Client: The target is acyl carrier protein from Treponema: MSKDEIFDKLKNILVNEFELDEGDVTPDALLGDDLDLDSIDSIDLIVKMKEFMPADKGNVDPSIFKSVKTVQDVVDALVPYMN

The starting design is a 94-residue minibinder: SFLGEFIAVLFEIFNNPKAMVDFARGEGRQFVLDAMESGSEEAINQVDILGDSMERFFERYKSRFSKEQQAEMEATLEEFMKLVKKAVGEHRHN

The predicted pose of the binder on its target:
């Protein structure tokens, strides 16, 4: 799954389930400051993305999220787990 | 960032609920104690948010854990929330 495909799935969740405006969900959008997502919203997002992961990838290393600030940061962190 | 670091902590607990015990007795406990010592309104507000987020996390995801894990997490959360409430209460009453 490419970064573009991961972004599209992430954007669909943000728009459809978090009710964000499609135009606001950009790669550079800050999860907290721009999209008003808190830590629980961010976990929900990642948990929903985990459902698209191959079953045998194992657990996601939580440390990859420590520097996450933007939508693209989430995409980049998930790449190893979506392929 | 505070958001990214907290995401990492919650996701660690999501993967392994025993991490909640480790956090509540280690880094989380120290964070609350440091906030109480500083008396900083910003630090106390972050403690309040942390406590609320931990409770909401447990309520939202508890069904994915075994009954034994849920019991351990619930006991740990109760202990941690007593400290959080003490910190928030003492700051806002003093």
């Amino acid at each position: 799954m490419s970064k573009d495909e991961i972004f599209d799935k992430l954007k669909n969740i943000l728009v459809n389930e978090f009710e964000l405006d499609e135009g606001d969900v950009t790669p550079d959008a800050l999860l907290g400051d721009d999209l008003d997502l808190d830590s629980i919203d961010s976990i929900d997002l990642i948990v929903k993305m985990k459902e698209f992961m191959p079953a045998d990838k194992g657990n996601v290393d939580p440390s990859i999220f420590k520097s996450v600030k933007t939508v693209q940061d989430v995409v980049d962190a998930l790449v190893p787990y979506m392929n | 960032s505070f958001l990214g670091e907290f995401i990492a902590v919650l996701f660690e607990i999501f993967n392994n609920p025993k991490a909640m015990v480790d956090f509540a007795r280690g880094e989380g406990r120290q964070f609350v104690l440091d906030a109480m010592e500083s008396g900083s309104e910003e630090a106390i507000n972050q403690v309040d948010i942390l406590g609320d987020s931990m409770e909401r996390f447990f309520e939202r995801y508890k069904s994915r854990f075994s009954k034994e894990q849920q019991a351990e997490m619930e006991a740990t959360l109760e202990e941690f929330m007593k400290l959080v409430k003490k910190a928030v209460g003492e700051h806002r009453h003093n």

Where do they meet?

Consultant: Every structure and outcome here comes from prediction, with no measured affinities behind it. The binder's first helix lies along target Ser39, Ser42 and a hydrophobic patch that includes Ile43, Ile46, Val60 and Phe65. Its third helix covers target Ile40, with binder Arg56 and Arg60 forming salt bridges to target Asp38 and Asp44, respectively.

Client: Rank alanine 8 to aspartate plus arginine 60 to methionine against the start. Which binds more strongly?

Consultant: The start, by a wide predicted margin, so it remains the current lead. Binder Ala8 rests against target Lys66, and binder Arg60 pairs with target Asp44. The variant cannot be placed reliably. Removing a positive charge and adding a negative one may suit this acidic site poorly, but neither substitution is isolated.

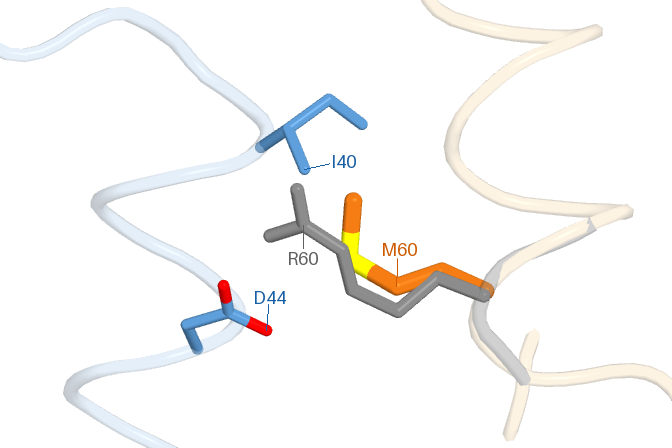
Arginine 60 to methionine, overlaid on the earlier pose near target Ile40 and Asp44, with the old side chain gray, the new one orange and target residues blue. Here and below, any dashes link polar atoms that lie close in one sampled model; the description keeps to bonds found in a majority of the models.

Client: Is binding worse or better with glycine 4 to tyrosine and tyrosine 61 to histidine?

Consultant: Worse, in the prediction. Binder Gly4 grazes target Phe65, Lys66 and Val68, while binder Tyr61 covers target Ile43 and Val47 and hydrogen-bonds to Asp44. Without a dependable pose, I can only suggest that a ring crowds position 4, or that histidine falls short of target Asp44.

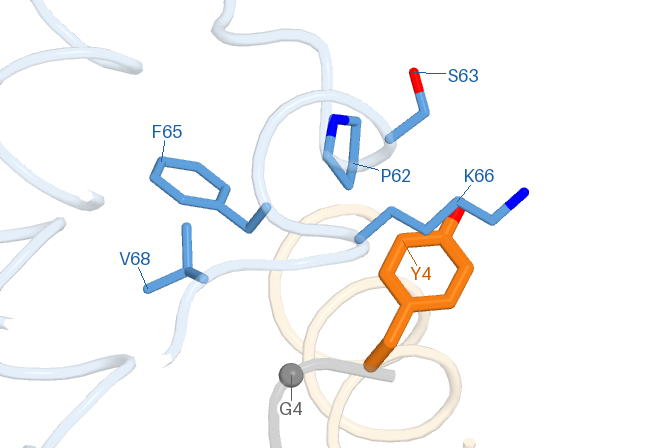
Glycine 4 to tyrosine, near target Phe65, Lys66 and Val68.

Client: Would phenylalanine 14 to leucine be expected to raise or lower binding?

Consultant: Neither; predicted binding is about the same, and the lead stays. Binder Phe14 sits against target Val47, whereas leucine only brushes Ile43 and Val47. Binder Leu3 also loses contact with target Asp38. The ring seems dispensable.

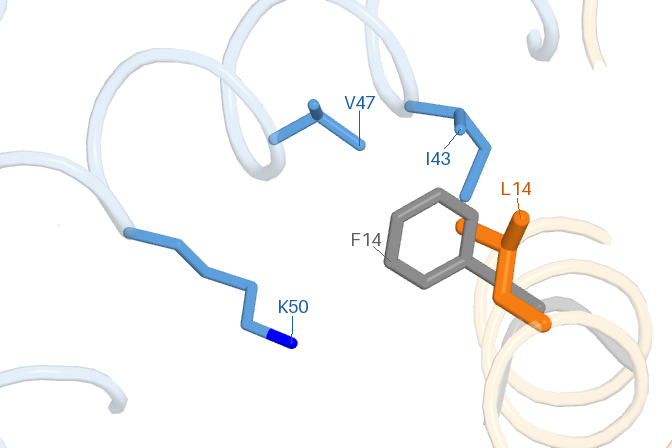
Phenylalanine 14 to leucine, with target Ile43, Val47 and Lys50.

Client: Briefly, what is the expected effect of asparagine 15 to glutamine?

Consultant: It is expected to enhance binding greatly, and this variant becomes the current lead. Both amides touch target Asn59 and hydrogen-bond to the backbone of Val60, but glutamine also packs against that valine. Its extra methylene may let the amide reach the backbone more comfortably. The gain comes even though binder Phe11 loses contact with target Pro62.

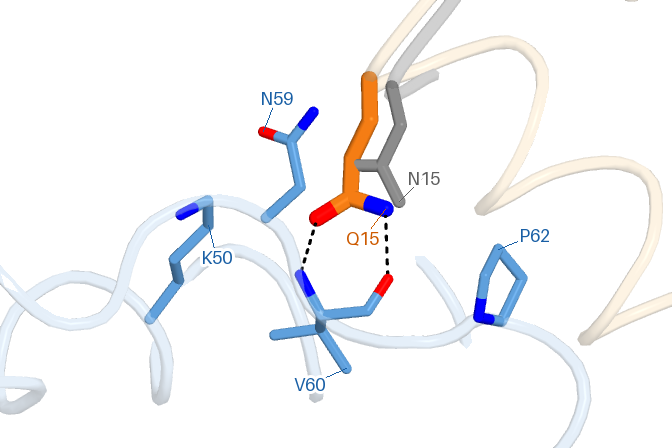
Asparagine 15 to glutamine, beside target Asn59, Val60 and Pro62.

Client: Does glycine 4 to glutamine reduce affinity?

Consultant: Yes, predicted affinity drops sharply. Where glycine hardly meets the target, glutamine hydrogen-bonds to the backbone of target Val68, and binder Phe11 regains target Pro62. However, binder Leu3, Glu5 and Ile7 lose their respective contacts with target Asp38, Lys66 and Phe65. A large side chain here probably wedges the helix away, costing more than one hydrogen bond repays.

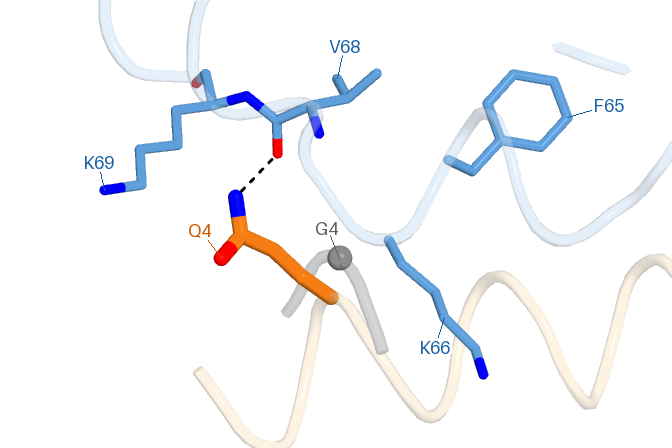
Glycine 4 to glutamine, with target Phe65, Lys66, Val68 and Lys69.

Client: Up, down or flat: how does phenylalanine 57 to tyrosine affect binding?

Consultant: Far down, as modelled. Either ring lies against target Ile40, so the contacts don't explain the drop. One possibility is that the added hydroxyl sheds water without finding a partner.

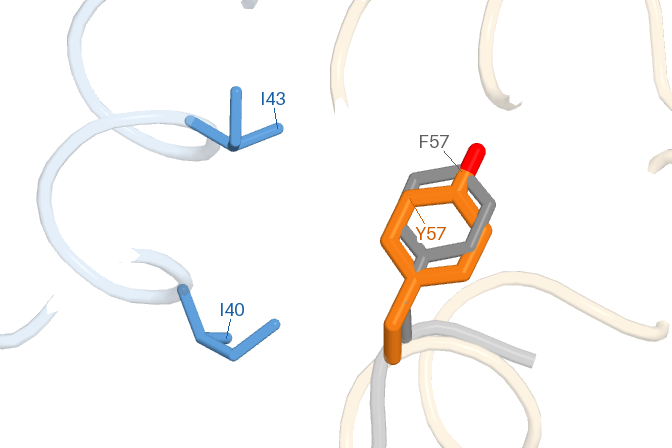
Phenylalanine 57 to tyrosine, beside target Ile40 and Ile43.

Client: Which binds more strongly, isoleucine 7 to tyrosine or the current lead?

Consultant: The lead is predicted to be much stronger. Binder Ile7 nestles among target Ser39, Ser42 and Phe65, and the variant has no trustworthy pose. A long, rigid ring is probably too much for that space.

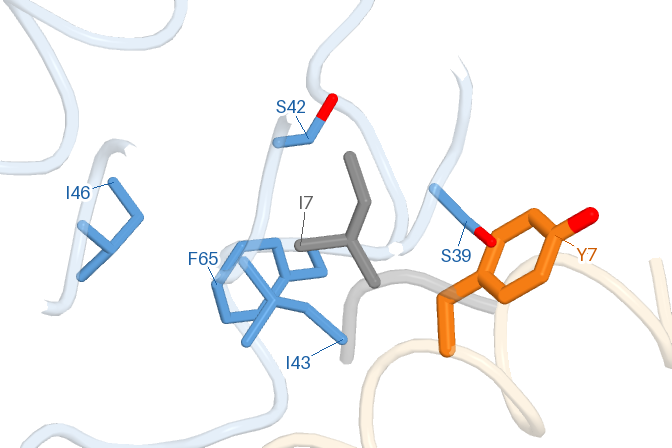
Isoleucine 7 to tyrosine, among target Ser39, Ser42, Ile43 and Phe65.

Client: Is binding worse or better with glutamate 5 to phenylalanine and phenylalanine 6 to leucine?

Consultant: Better, by prediction, and both enter the current lead. Binder Leu6 settles onto target Ser39, which phenylalanine only skimmed in the previous lead, while position 5 keeps just a glancing contact with target Lys66. Binder Leu3, Ile7 and Arg60 lose packing against target Asp38, Ser39 and Asp44, respectively. Leucine's fit or the removal of a negative charge could help, but I can't separate them.

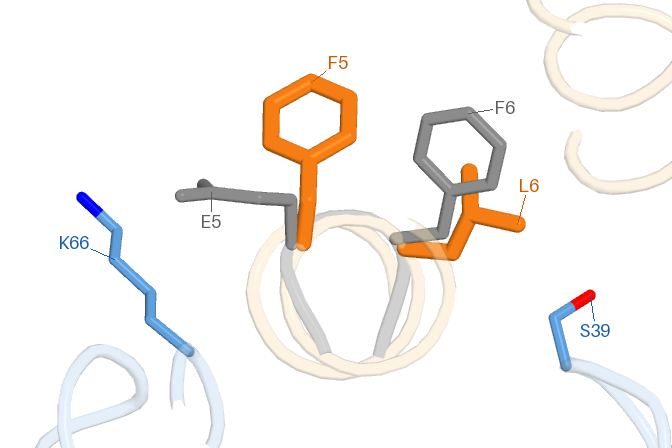
Glutamate 5 to phenylalanine and phenylalanine 6 to leucine, with target Ser39 and Lys66.

Client: Would isoleucine 7 to threonine with alanine 8 to leucine raise or lower binding?

Consultant: Lower it, most likely, and the computed loss is large. Binder Thr7 still touches target Ser42 and Phe65, and binder Leu8 extends from target Lys66 to Pro62 and Ser63. More contacts appear elsewhere too, so added contact is no guarantee. A polar hydroxyl may sit badly beside target Phe65, or leucine may shift the helix.

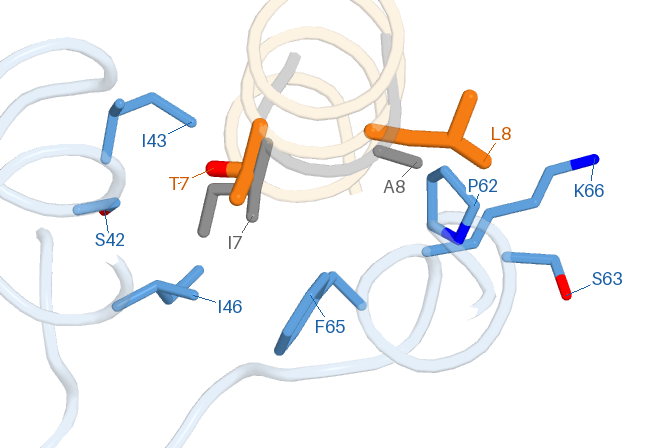
Isoleucine 7 to threonine and alanine 8 to leucine, near target Ser42, Pro62, Phe65 and Lys66.

Client: What should I expect from phenylalanine 11 to valine with glutamate 12 to leucine?

Consultant: Essentially no effect on predicted binding, so neither is kept. The smaller valine retains target Ile43 and Phe65, gives up Ile46 and Val60, and picks up Pro62, which position 12 touches either way. Binder Gln15 gains a hydrogen bond to target Lys50, while binder Tyr61 slips off target Ile43. Gains and losses may cancel.

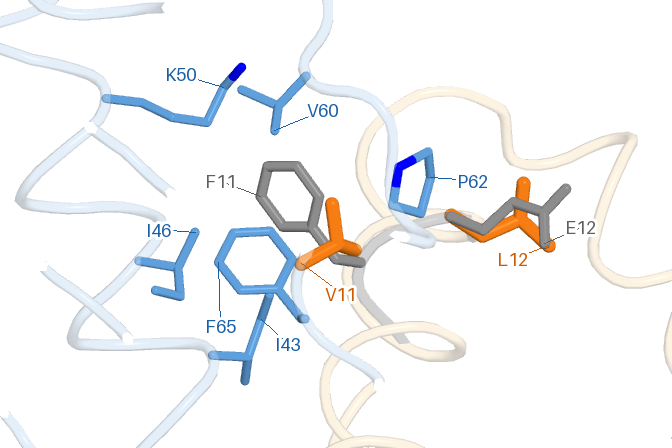
Phenylalanine 11 to valine and glutamate 12 to leucine, with target Ile43, Ile46, Pro62 and Phe65.

Client: Does aspartate 48 to glutamate reduce affinity?

Consultant: No, modelled affinity stays about level, and the lead is unchanged. This position on the binder's third helix makes no lasting target contact with either residue, and the charge is conserved.

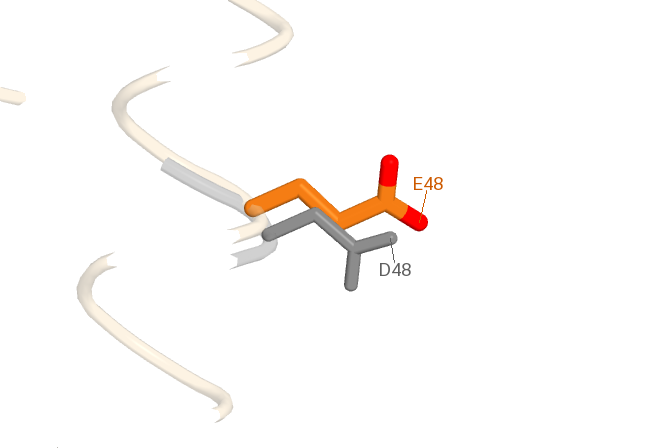
Aspartate 48 to glutamate, with no target residue near enough to show.

Client: Up, down or flat for phenylalanine 5 to isoleucine together with phenylalanine 14 to leucine?

Consultant: Up, in the prediction, making this the current lead. Position 5 still only grazes target Lys66, and binder Leu14 has a lighter hold on target Val47 than the ring had. Binder Leu3 regains target Asp38, while binder Leu10 leaves target Ser39. These shifts offer no clear explanation. Leu14 alone was neutral earlier, which hints at Ile5 or the combination, but the background has changed since.

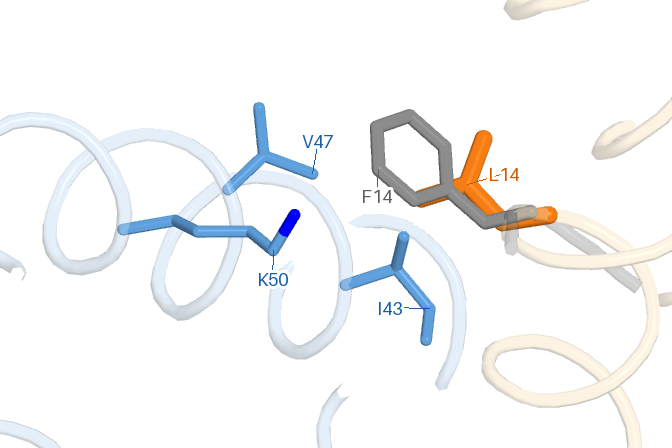
Phenylalanine 14 to leucine, near target Ile43, Val47 and Lys50.

Client: How does leucine 3 to methionine plus arginine 60 to methionine rank against the current lead?

Consultant: The lead binds far more strongly, as computed. Binder Met3 keeps target Asp38 and trades Ser39 for Leu31 and Gly32. Binder Met60 still touches target Ile40 but cannot form the salt bridge to Asp44, which also loses its hydrogen bond from binder Tyr61. Stranding that carboxylate is a plausible cause, though both variants containing Met60 carry a second substitution.

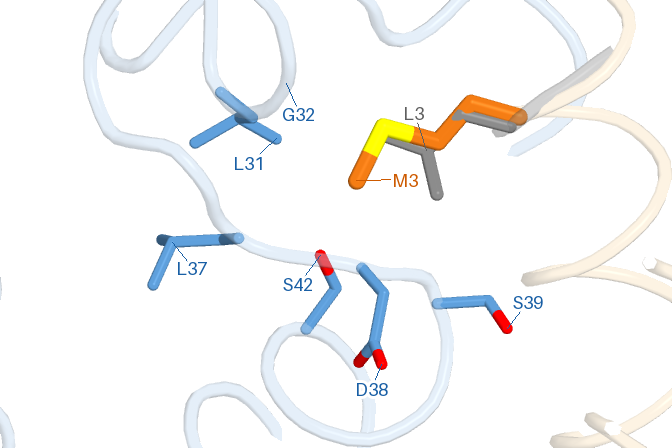
Leucine 3 to methionine, with target Leu31, Gly32, Asp38 and Ser39.

Client: Is binding worse or better with serine 53 to glycine and arginine 56 to histidine?

Consultant: Much worse, by prediction. Glycine removes binder Ser53's hydrogen bond to target Ser39 and may loosen the helix. Histidine stays against target Ile40 but, being shorter and mostly uncharged, makes no salt bridge to Asp38. Either loss could matter.

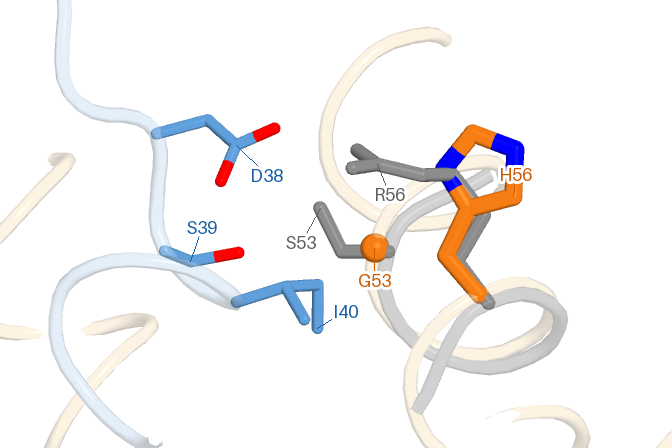
Serine 53 to glycine and arginine 56 to histidine, beside target Asp38, Ser39 and Ile40.

Client: Would arginine 56 to valine alone raise or lower binding?

Consultant: It is expected to lower it steeply. Valine also preserves contact with target Ile40 and loses the bridge to Asp38. With binder Ser53 intact, replacing the arginine is enough for a large loss, suggesting that hydrophobic contact cannot stand in for the charge pair.

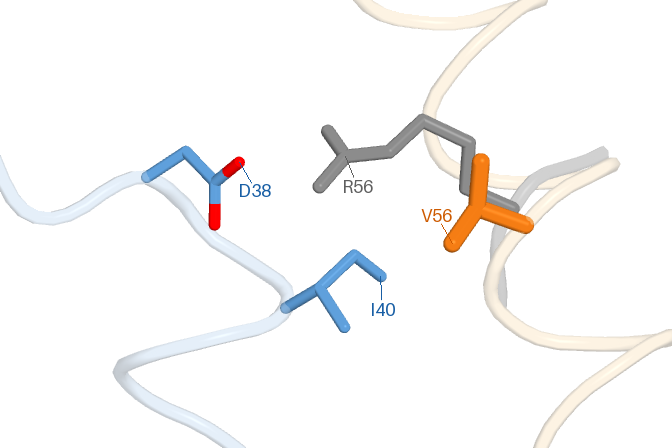
Arginine 56 to valine, with target Asp38 and Ile40.

Client: In short, what is the expected effect of phenylalanine 11 to tryptophan with glutamine 15 to tyrosine?

Consultant: They are expected to diminish binding. Tryptophan keeps phenylalanine's contacts, adds target Val47 and Pro62, and hydrogen-bonds to the backbone of Val60. Tyrosine gives up glutamine's packing and hydrogen bond at that valine, bonding to target Lys50 instead. Losing glutamine's fit may outweigh the additions, or two larger rings may crowd the patch.

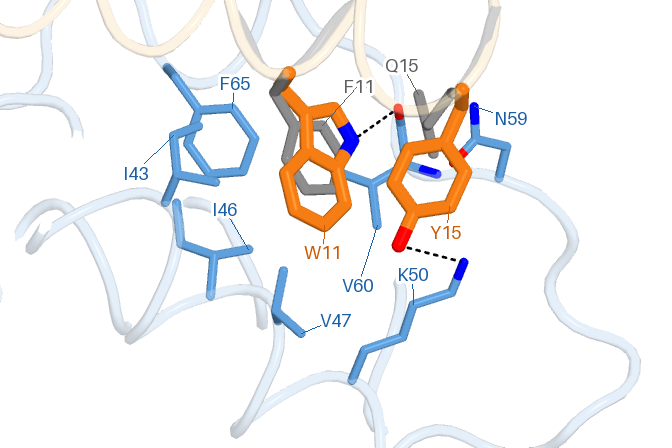
Phenylalanine 11 to tryptophan and glutamine 15 to tyrosine, near target Val47, Lys50, Asn59 and Val60.

Client: Does isoleucine 7 to alanine reduce affinity?

Consultant: Yes, the predicted reduction is large. Alanine still touches target Phe65 but exchanges Ser42 for Ser39. Although neighbouring residues gain contacts, binder Ser1 loses its hydrogen bonds to the backbone of target Lys66 and Val68, and its contact with Lys69. An underfilled space at position 7 may let the helix settle differently, releasing its tip.

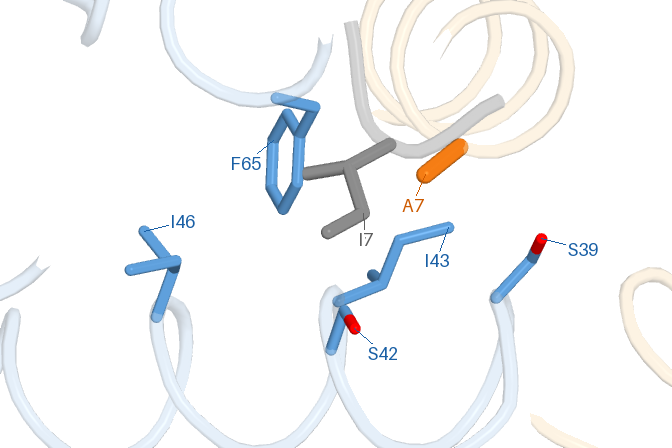
Isoleucine 7 to alanine, among target Ser39, Ser42, Ile46 and Phe65.

Client: Which design ranks highest overall?

Consultant: The one carrying Ile5, Leu6, Leu14 and Gln15, predicted to bind far better than the start: SFLGILIAVLFEILQNPKAMVDFARGEGRQFVLDAMESGSEEAINQVDILGDSMERFFERYKSRFSKEQQAEMEATLEEFMKLVKKAVGEHRHN

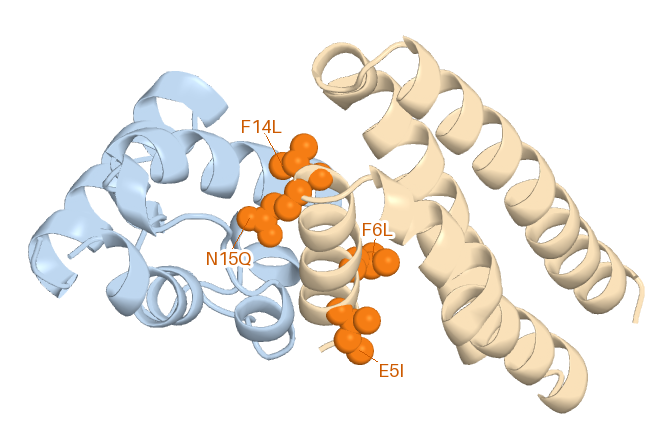
The final complex, with the target pale blue, the binder pale orange and side chains that differ from the start as orange spheres.

Client: What does this target want from a binder?

Consultant: On the binder's first helix, the predictions favor a closely fitted hydrophobic face. Isoleucine suits position 7, against target Ser42 and Phe65; tyrosine and alanine both fare badly, as does threonine when paired with Leu8. Binder Phe11 covers the patch around target Ile43 and Ile46, though valine is tolerated alongside Leu12. Glutamine at position 15, reaching the backbone of target Val60, gives the only gain traceable to one substitution. Binder positions 5, 14 and 48 make little contact in the final design and look more permissive.

On the third helix, they favor long positive side chains at 56 and 60 for target Asp38 and Asp44, with the cleanest evidence for Arg56. Binder Ser53 and Tyr61 add hydrogen bonds to target Ser39 and Asp44, though their separate worth is untested. The predictions argue against bulk at binder Gly4, a hydroxyl on Phe57, and giving up either salt bridge for hydrophobic contact alone.